# Side-chain changes in a nanobody against a glyoxalase-like domain

A tryptophan on a β-strand marks this site on a glyoxalase-like domain-containing protein from Actinomycetota. Nearby lie a loop bearing a histidine and an aspartate, and a short helix with another aspartate. The binder was a 113-residue nanobody (VHH). All structures and changes in binding described here were computed, and none was measured.

Target sequence: MRFQIAVDAADPHRLADFWAAALGWAVEDHEPAVRAALEAGHADDTDVVTHNGRLAWSAAAAAVLPGSTREDSGRRLLFQAVPEAKAGKNRLHLDLSVGRDRLDAETERLTALGATVLYRVDEPAGFHVTLQDPEGNEFCVQ

Starting nanobody: QVQLQESGGGLVQPGGSLRLSCAASGTSSFGILVGWYRQAPGKERELVASINAKGRIRYAESVEGRFTISRDNVKNTLYLQMNSLKPEDTAMYYCRDVFDDSWGQGTQVTVSS

Structure prediction before any mutation:
Amino acid sequence: MRFQIAVDAADPHRLADFWAAALGWAVEDHEPAVRAALEAGHADDTDVVTHNGRLAWSAAAAAVLPGSTREDSGRRLLFQAVPEAKAGKNRLHLDLSVGRDRLDAETERLTALGATVLYRVDEPAGFHVTLQDPEGNEFCVQ
Amino acid sequence: QVQLQESGGGLVQPGGSLRLSCAASGTSSFGILVGWYRQAPGKERELVASINAKGRIRYAESVEGRFTISRDNVKNTLYLQMNSLKPEDTAMYYCRDVFDDSWGQGTQVTVSS
């Protein structure tokens, strides 16, 4: 069984940029497909935006592990525009494994990318930082 | 792999109606930009109707007022209600997920006496 992770978003492009940078992944390049659809009359200017100098779909973006394929489960985060705002704490979240010696550095890097620290634990018995992405989706660094 | 399965085609007399369905599996992106396309013999494949994530609908000029596209996001299913069918509507009809660039196998619609 294969799977993909999908994330509902208000701004799928902002989330794709954040998570690609956070994970050391890449933003999936949709410009060839968008351009082809526009030229064939299968999409119009209301379906597209320009983001970071490239044509993109207005309602979706993705972050991908370079070199992976759609056969590789968990190597693509799909961000989809939805009208509903986030309500409450997410029931699923990513755990980013960086190790204790890199915890502070990675936390600083992630906040510079747009994350918000909620709380941290750094004790002999255990360590982690809980953060939110730019749209308030919770995740941990540990 | 995204899989799209069309159904509901068939033979119908001019003035008749058909309802096409497209069930999507293997994707959560089916709501971003989806549509129905058709290809008549000897012709290029053309857009019939599309619906995007915000619910904006487009129709080909030749079908506007006669065809209605709709979507059930819970079932991941796209529909095309085809009324007042004409012989020139005879074609293979395809479901497409434009975002994933995925096509169904097609369902034949034939309008003749």

Residues are numbered sequentially along each chain, without an antibody numbering scheme. Every change was made in the nanobody and compared with the current lead, initially the starting design.

## Trial 1: S29Y + R56S

The predicted binding outlook for S29Y + R56S was neutral. In CDR1, S29 had formed a backbone hydrogen bond with target Q80, whereas tyrosine packed against that residue. In CDR2, R56 had rested on target T46, but serine found no lasting partner. Binder I32 also picked up target A59. These exchanges may have balanced out, and neither change was kept.

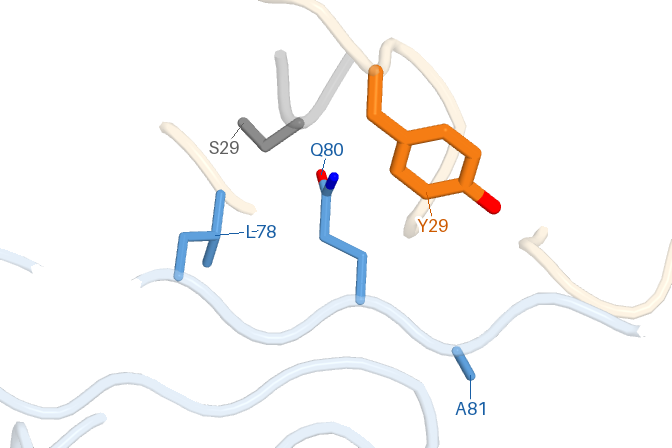
S29Y near target L78, Q80 and A81, with the old side chain gray, the new one orange and target residues blue. Only one of the repeated predictions is pictured each time, with dashes for its possible hydrogen bonds; a bond that most other predictions lack is treated as absent in the text.

## Trial 2: F99H

Once F99H was in the sequence, predicted affinity fell. F99, in CDR3, had nestled among target H30, W57, A60 and L78, and the histidine variant could not be placed reliably. A smaller, more polar ring probably suited this largely hydrophobic patch less well. F99 stayed.

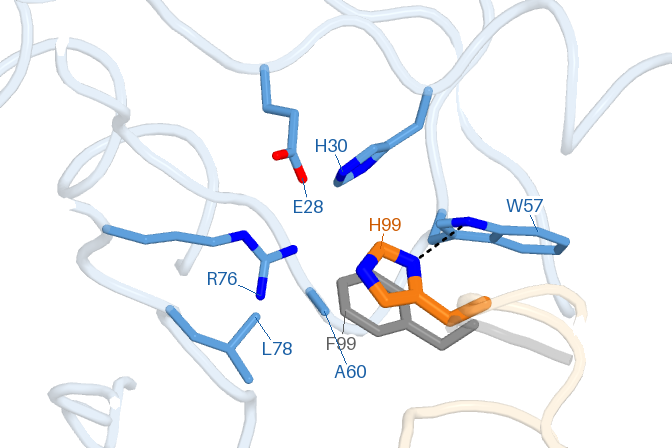
F99H among target H30, W57, A60 and L78.

## Trial 3: I32Y + L33Y + A53D

When I32Y + L33Y + A53D was introduced, modelled binding weakened. In CDR1, I32 had touched target A60 and Q80, and L33 had lain against D47 and W57. A53, in CDR2, had only grazed target A59. No dependable complex emerged. Crowding by neighbouring tyrosines was one possible cause, but the changes could not be separated, and all were dropped.

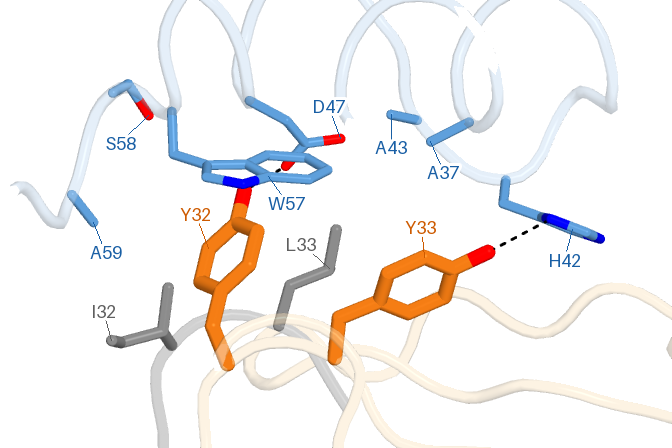
I32Y + L33Y near target D47, W57 and A59.

## Trial 4: V98D

For V98D, the computed outlook was about level. V98, in CDR3, had packed against target W57. Aspartate kept that contact while touching and hydrogen bonding to target H42. Binder L33 and S50 also reached H42, and I32 reached A59. The cost of partly burying a carboxylate may have cancelled these gains. Valine remained.

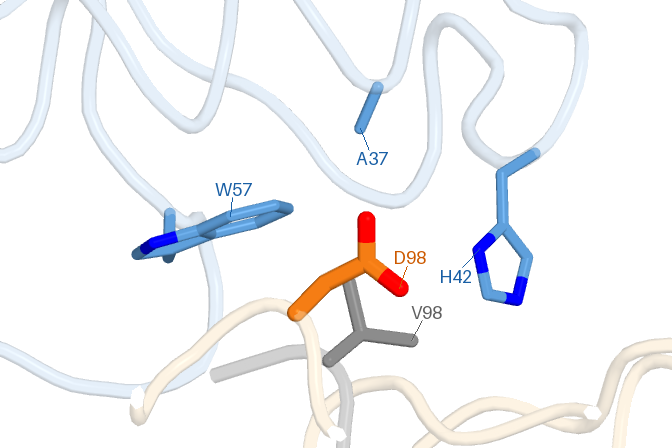
V98D beside target A37, H42 and W57.

## Trial 5: L33K + N52R + R58K

With L33K + N52R + R58K in place, expected affinity was lower. Besides replacing L33, this altered CDR2, where N52 had hydrogen bonded to target D47 and R58 had formed a salt bridge with D44. The variant's placement was uncertain. Positive charge alone was apparently insufficient at this acidic patch, perhaps because side-chain shape also mattered. The set was discarded.

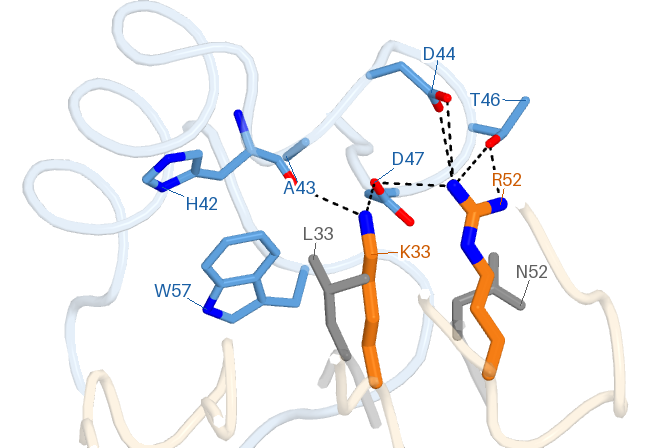
L33K + N52R near target D44, T46, D47 and W57.

## Trial 6: S29N + R96T

Introducing S29N + R96T weakened predicted binding and left the pose unresolved. S29 had bonded to target Q80 through the backbone, and R96, in CDR3, had hydrogen bonded to target H42. Threonine was plausibly too short to reach the histidine, although S29N could also have contributed. Neither was kept.

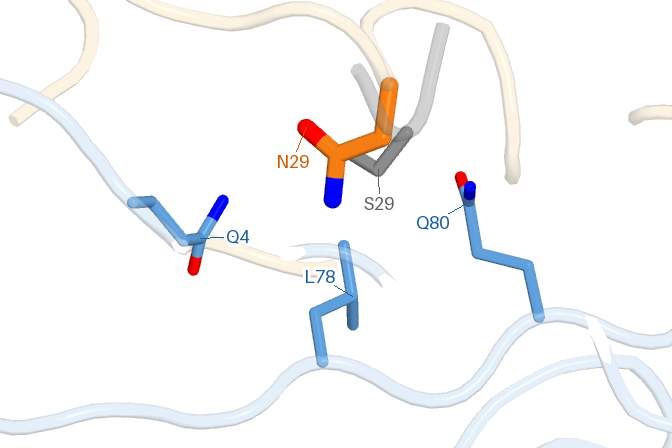
S29N near target Q4, L78 and Q80.

## Trial 7: S28K + A53Y + R96N

The modelled outlook for S28K + A53Y + R96N was negative. S28, in CDR1, had made a backbone hydrogen bond with target Q80, A53 had brushed A59, and R96 had bonded to H42. No trustworthy pose was found. Shortening residue 96 was again a suspect, as was the bulk added elsewhere. The current lead stood.

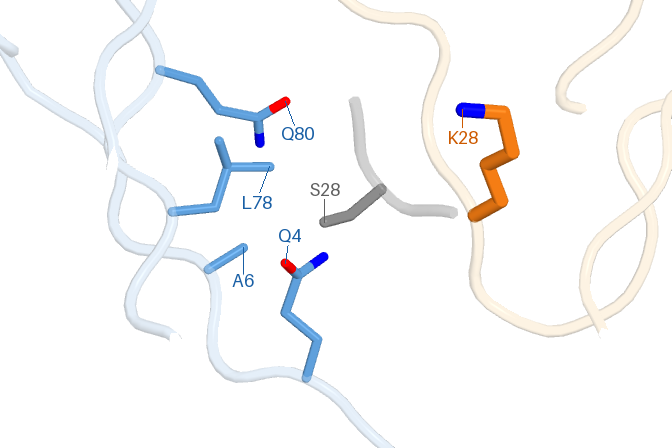
S28K overlaid on the earlier design's pose, near target Q4, A6, L78 and Q80.

## Trial 8: S28I + I32K + D100W

Once S28I + I32K + D100W was present, computed affinity dropped. The set altered the S28 position beside target Q80, put a charge where I32 had packed against A60 and Q80, and removed the acid of CDR3 residue D100, which had paired with target R70. Without a reliable complex, the cause stayed open. None was retained.

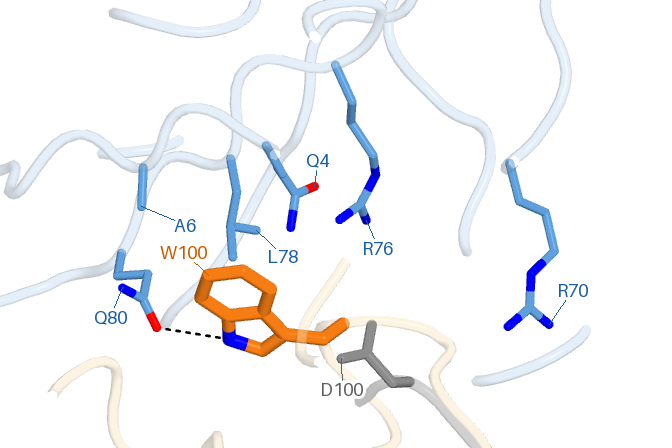
D100W near target R70, R76 and L78.

## Trial 9: S29Y + L33R + R56S

When S29Y + L33R + R56S entered the current lead, predicted binding improved. R33 gave up leucine's contact with target W57, stayed against D47, and formed salt bridges with D44 and D47. Y29 packed on target Q80 in place of the backbone bond, and S56 touched T46 as arginine had. Binder I32 and R96 gained packing against A59 and H42, respectively.

Because S29Y + R56S had been neutral in trial 1, the gain pointed to L33R. Its broad guanidinium group probably suited the neighbouring carboxylates. All three changes were carried forward.

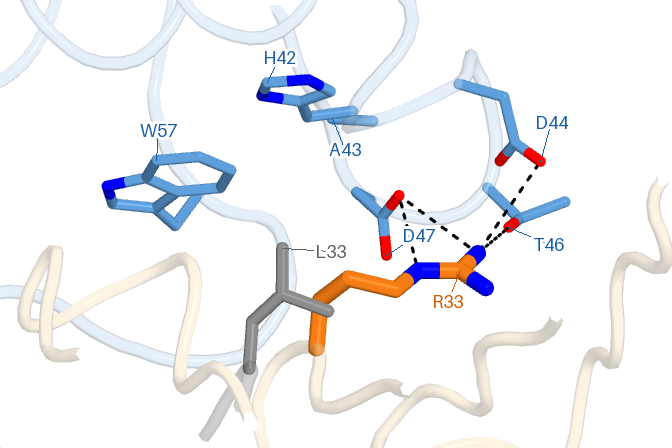
L33R beside target D44, T46, D47 and W57.

## Trial 10: Y29S + G31H + R33L

Y29S + G31H + R33L had an unfavorable predicted outlook. The reversions removed the tyrosine against target Q80 and the arginine paired with D44 and D47. G31, also in CDR1, had had no stable partner. The variant could not be positioned with confidence. Lost salt bridges probably mattered, and replacing a flexible glycine may have strained the loop. The current lead was unchanged.

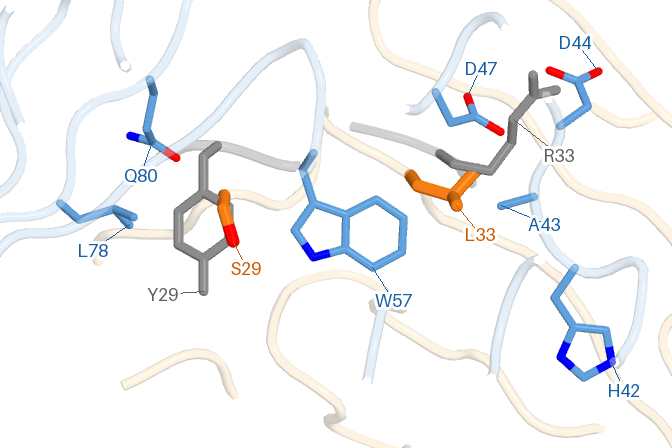
R33L + Y29S with target D44, D47, W57 and Q80.

## Trial 11: R96Y + D100N

With R96Y + D100N in the sequence, predicted affinity was far higher. Like arginine, Y96 packed against target H42 and hydrogen bonded to it. D100 no longer held its salt bridge in the current lead, and N100 likewise had no steady partner. Binder V98 regained contact with target W57.

The contacts did not explain so large a gain. A rigid, uncharged ring may have fitted the histidine better, but neither change was tested alone. Both joined the current lead.

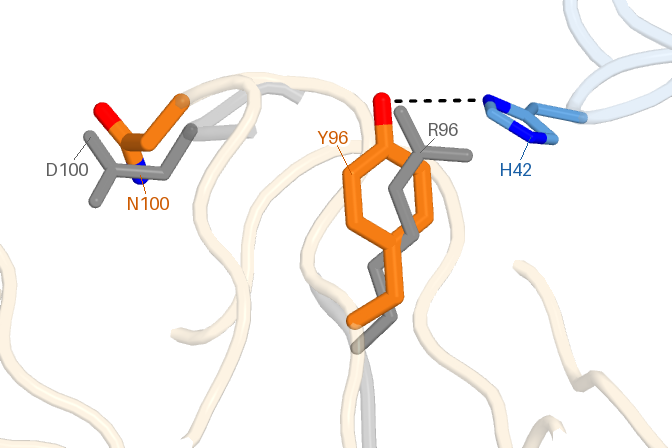
R96Y + D100N with target H42.

## Trial 12: Y96S

When Y96S was introduced, computed binding weakened. Serine lost both the packing and the hydrogen bond with target H42. A hydroxyl evidently needed a side chain long enough to deliver it. Y96 stayed.

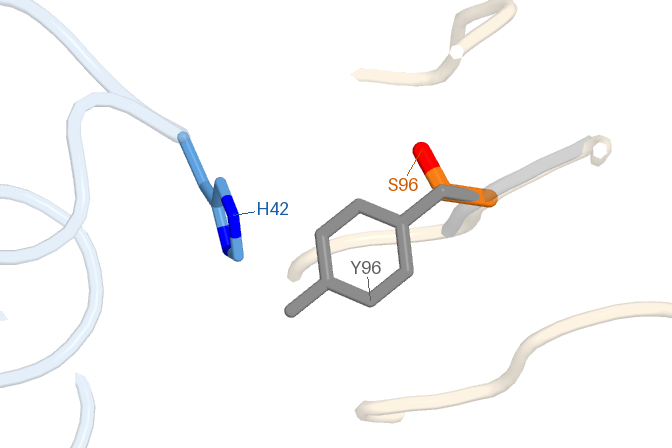
Y96S with target H42.

## Trial 13: I32Y + Y96L

The outlook for I32Y + Y96L was modelled as negative. I32 had by then settled against target W57, A59 and A60. Tyrosine kept the alanines and added packing and a hydrogen bond with Q80, but left W57. L96 touched target H42 without hydrogen bonding. Either loss could have been responsible, and both changes were dropped.

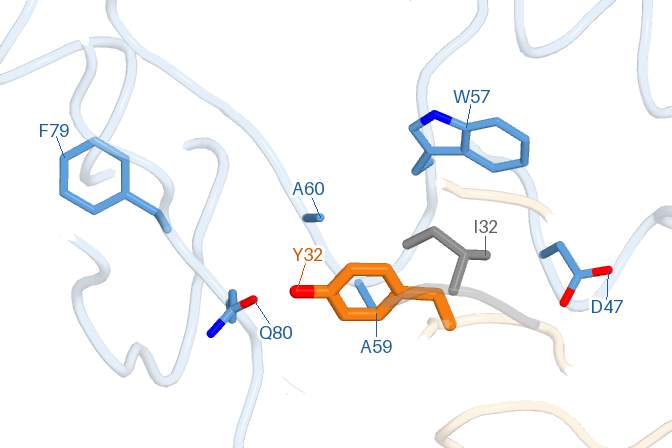
I32Y near target W57, A59, A60 and Q80.

## Trial 14: R33L + N52S

Once R33L + N52S was in place, expected affinity was far lower. R33 had paired with target D44 and D47 and hydrogen bonded to T46, whereas leucine merely rested against A43 and D47. N52 had hydrogen bonded to T46 and D47, but serine scarcely reached D47.

Binder I32 also lost target W57, and Y96 lost its bond to H42. New hydrogen bonds to H42 from framework Y37 and from R58 did not compensate. Dismantling the polar network probably drove the decline, and the pair was rejected.

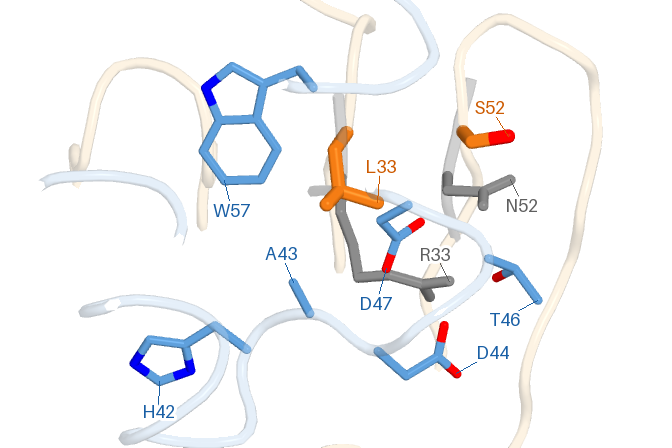
R33L + N52S near target A43, D44, T46 and D47.

## Trial 15: I32F + R58L + Y96S

Adding I32F + R58L + Y96S weakened modelled binding. F32, like Y32, exchanged target W57 for Q80. L58 lay against target H42 and A43, giving up arginine's salt bridge with D44 and hydrogen bond to the G41 backbone. S96 again lost H42.

The nanobody shifted. Its K54 and S56 found hydrogen bonds to target T46 and D44, while R33 lost its bond to T46, V98 left H42 and F99 left L78. Y96S had been unfavorable alone, so the other changes could not be judged. None was kept.

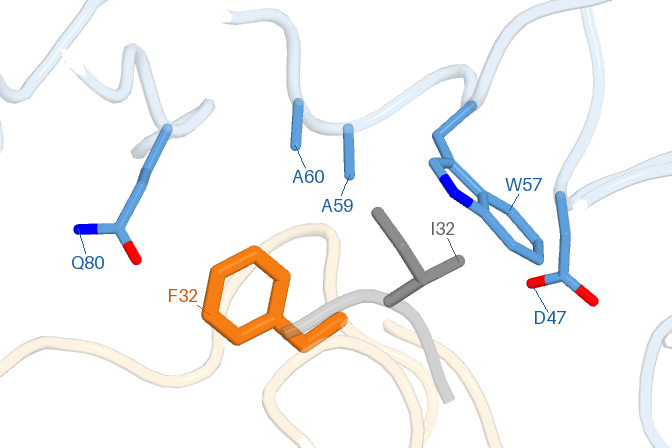
I32F near target W57, A59, A60 and Q80.

## Trial 16: I32V

The predicted binding outlook for I32V was positive. Valine kept target W57 but released A59 and A60, and binder Y29 gained a hydrogen bond to the A59 backbone. Trimming a carbon may have let CDR1 settle more comfortably. The change was retained.

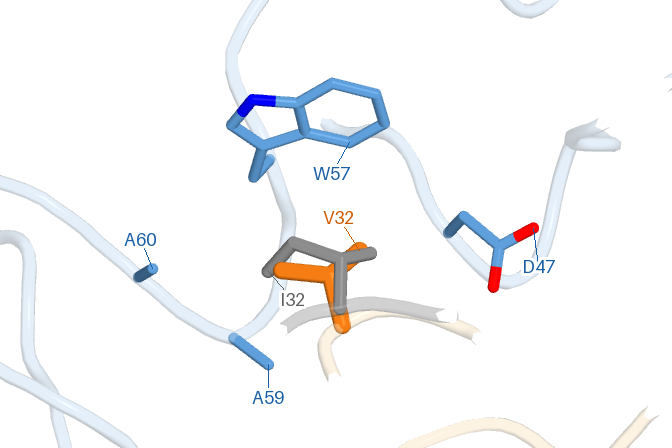
I32V near target W57, A59 and A60.

## The final design and what the target wants

The best design carried S29Y + I32V + L33R + R56S + R96Y + D100N. Its interface was modelled with confidence, and its predicted binding was far better than that of the starting nanobody.

Final nanobody: QVQLQESGGGLVQPGGSLRLSCAASGTSYFGVRVGWYRQAPGKERELVASINAKGSIRYAESVEGRFTISRDNVKNTLYLQMNSLKPEDTAMYYCYDVFNDSWGQGTQVTVSS

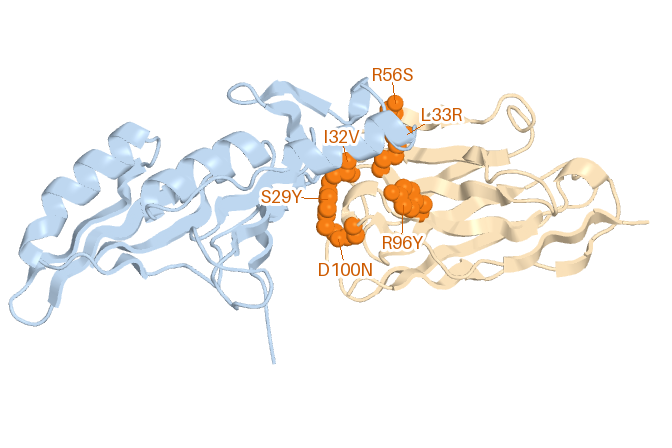
The final complex, with the target pale blue, the binder pale orange and side chains that differ from the start as orange spheres.

At target D44, T46 and D47, the predictions favored arginine at binder position 33, supported by the hydrogen bonds of N52 and the salt bridge of R58. At target H42, they favored a side chain able both to pack and to hydrogen bond, as Y96 did, although its gain came together with D100N. Around target W57, they favored compact valine at 32 and hydrophobic phenylalanine at 99, which also covered A60 and L78. Binder positions 29, 56 and 98 appeared more tolerant.

The predictions argued against histidine at 99, a short side chain at 96, and removing the polar contacts of 33 and 52 together. Aromatic rings at 32 also looked unpromising, though they were tried only alongside other changes.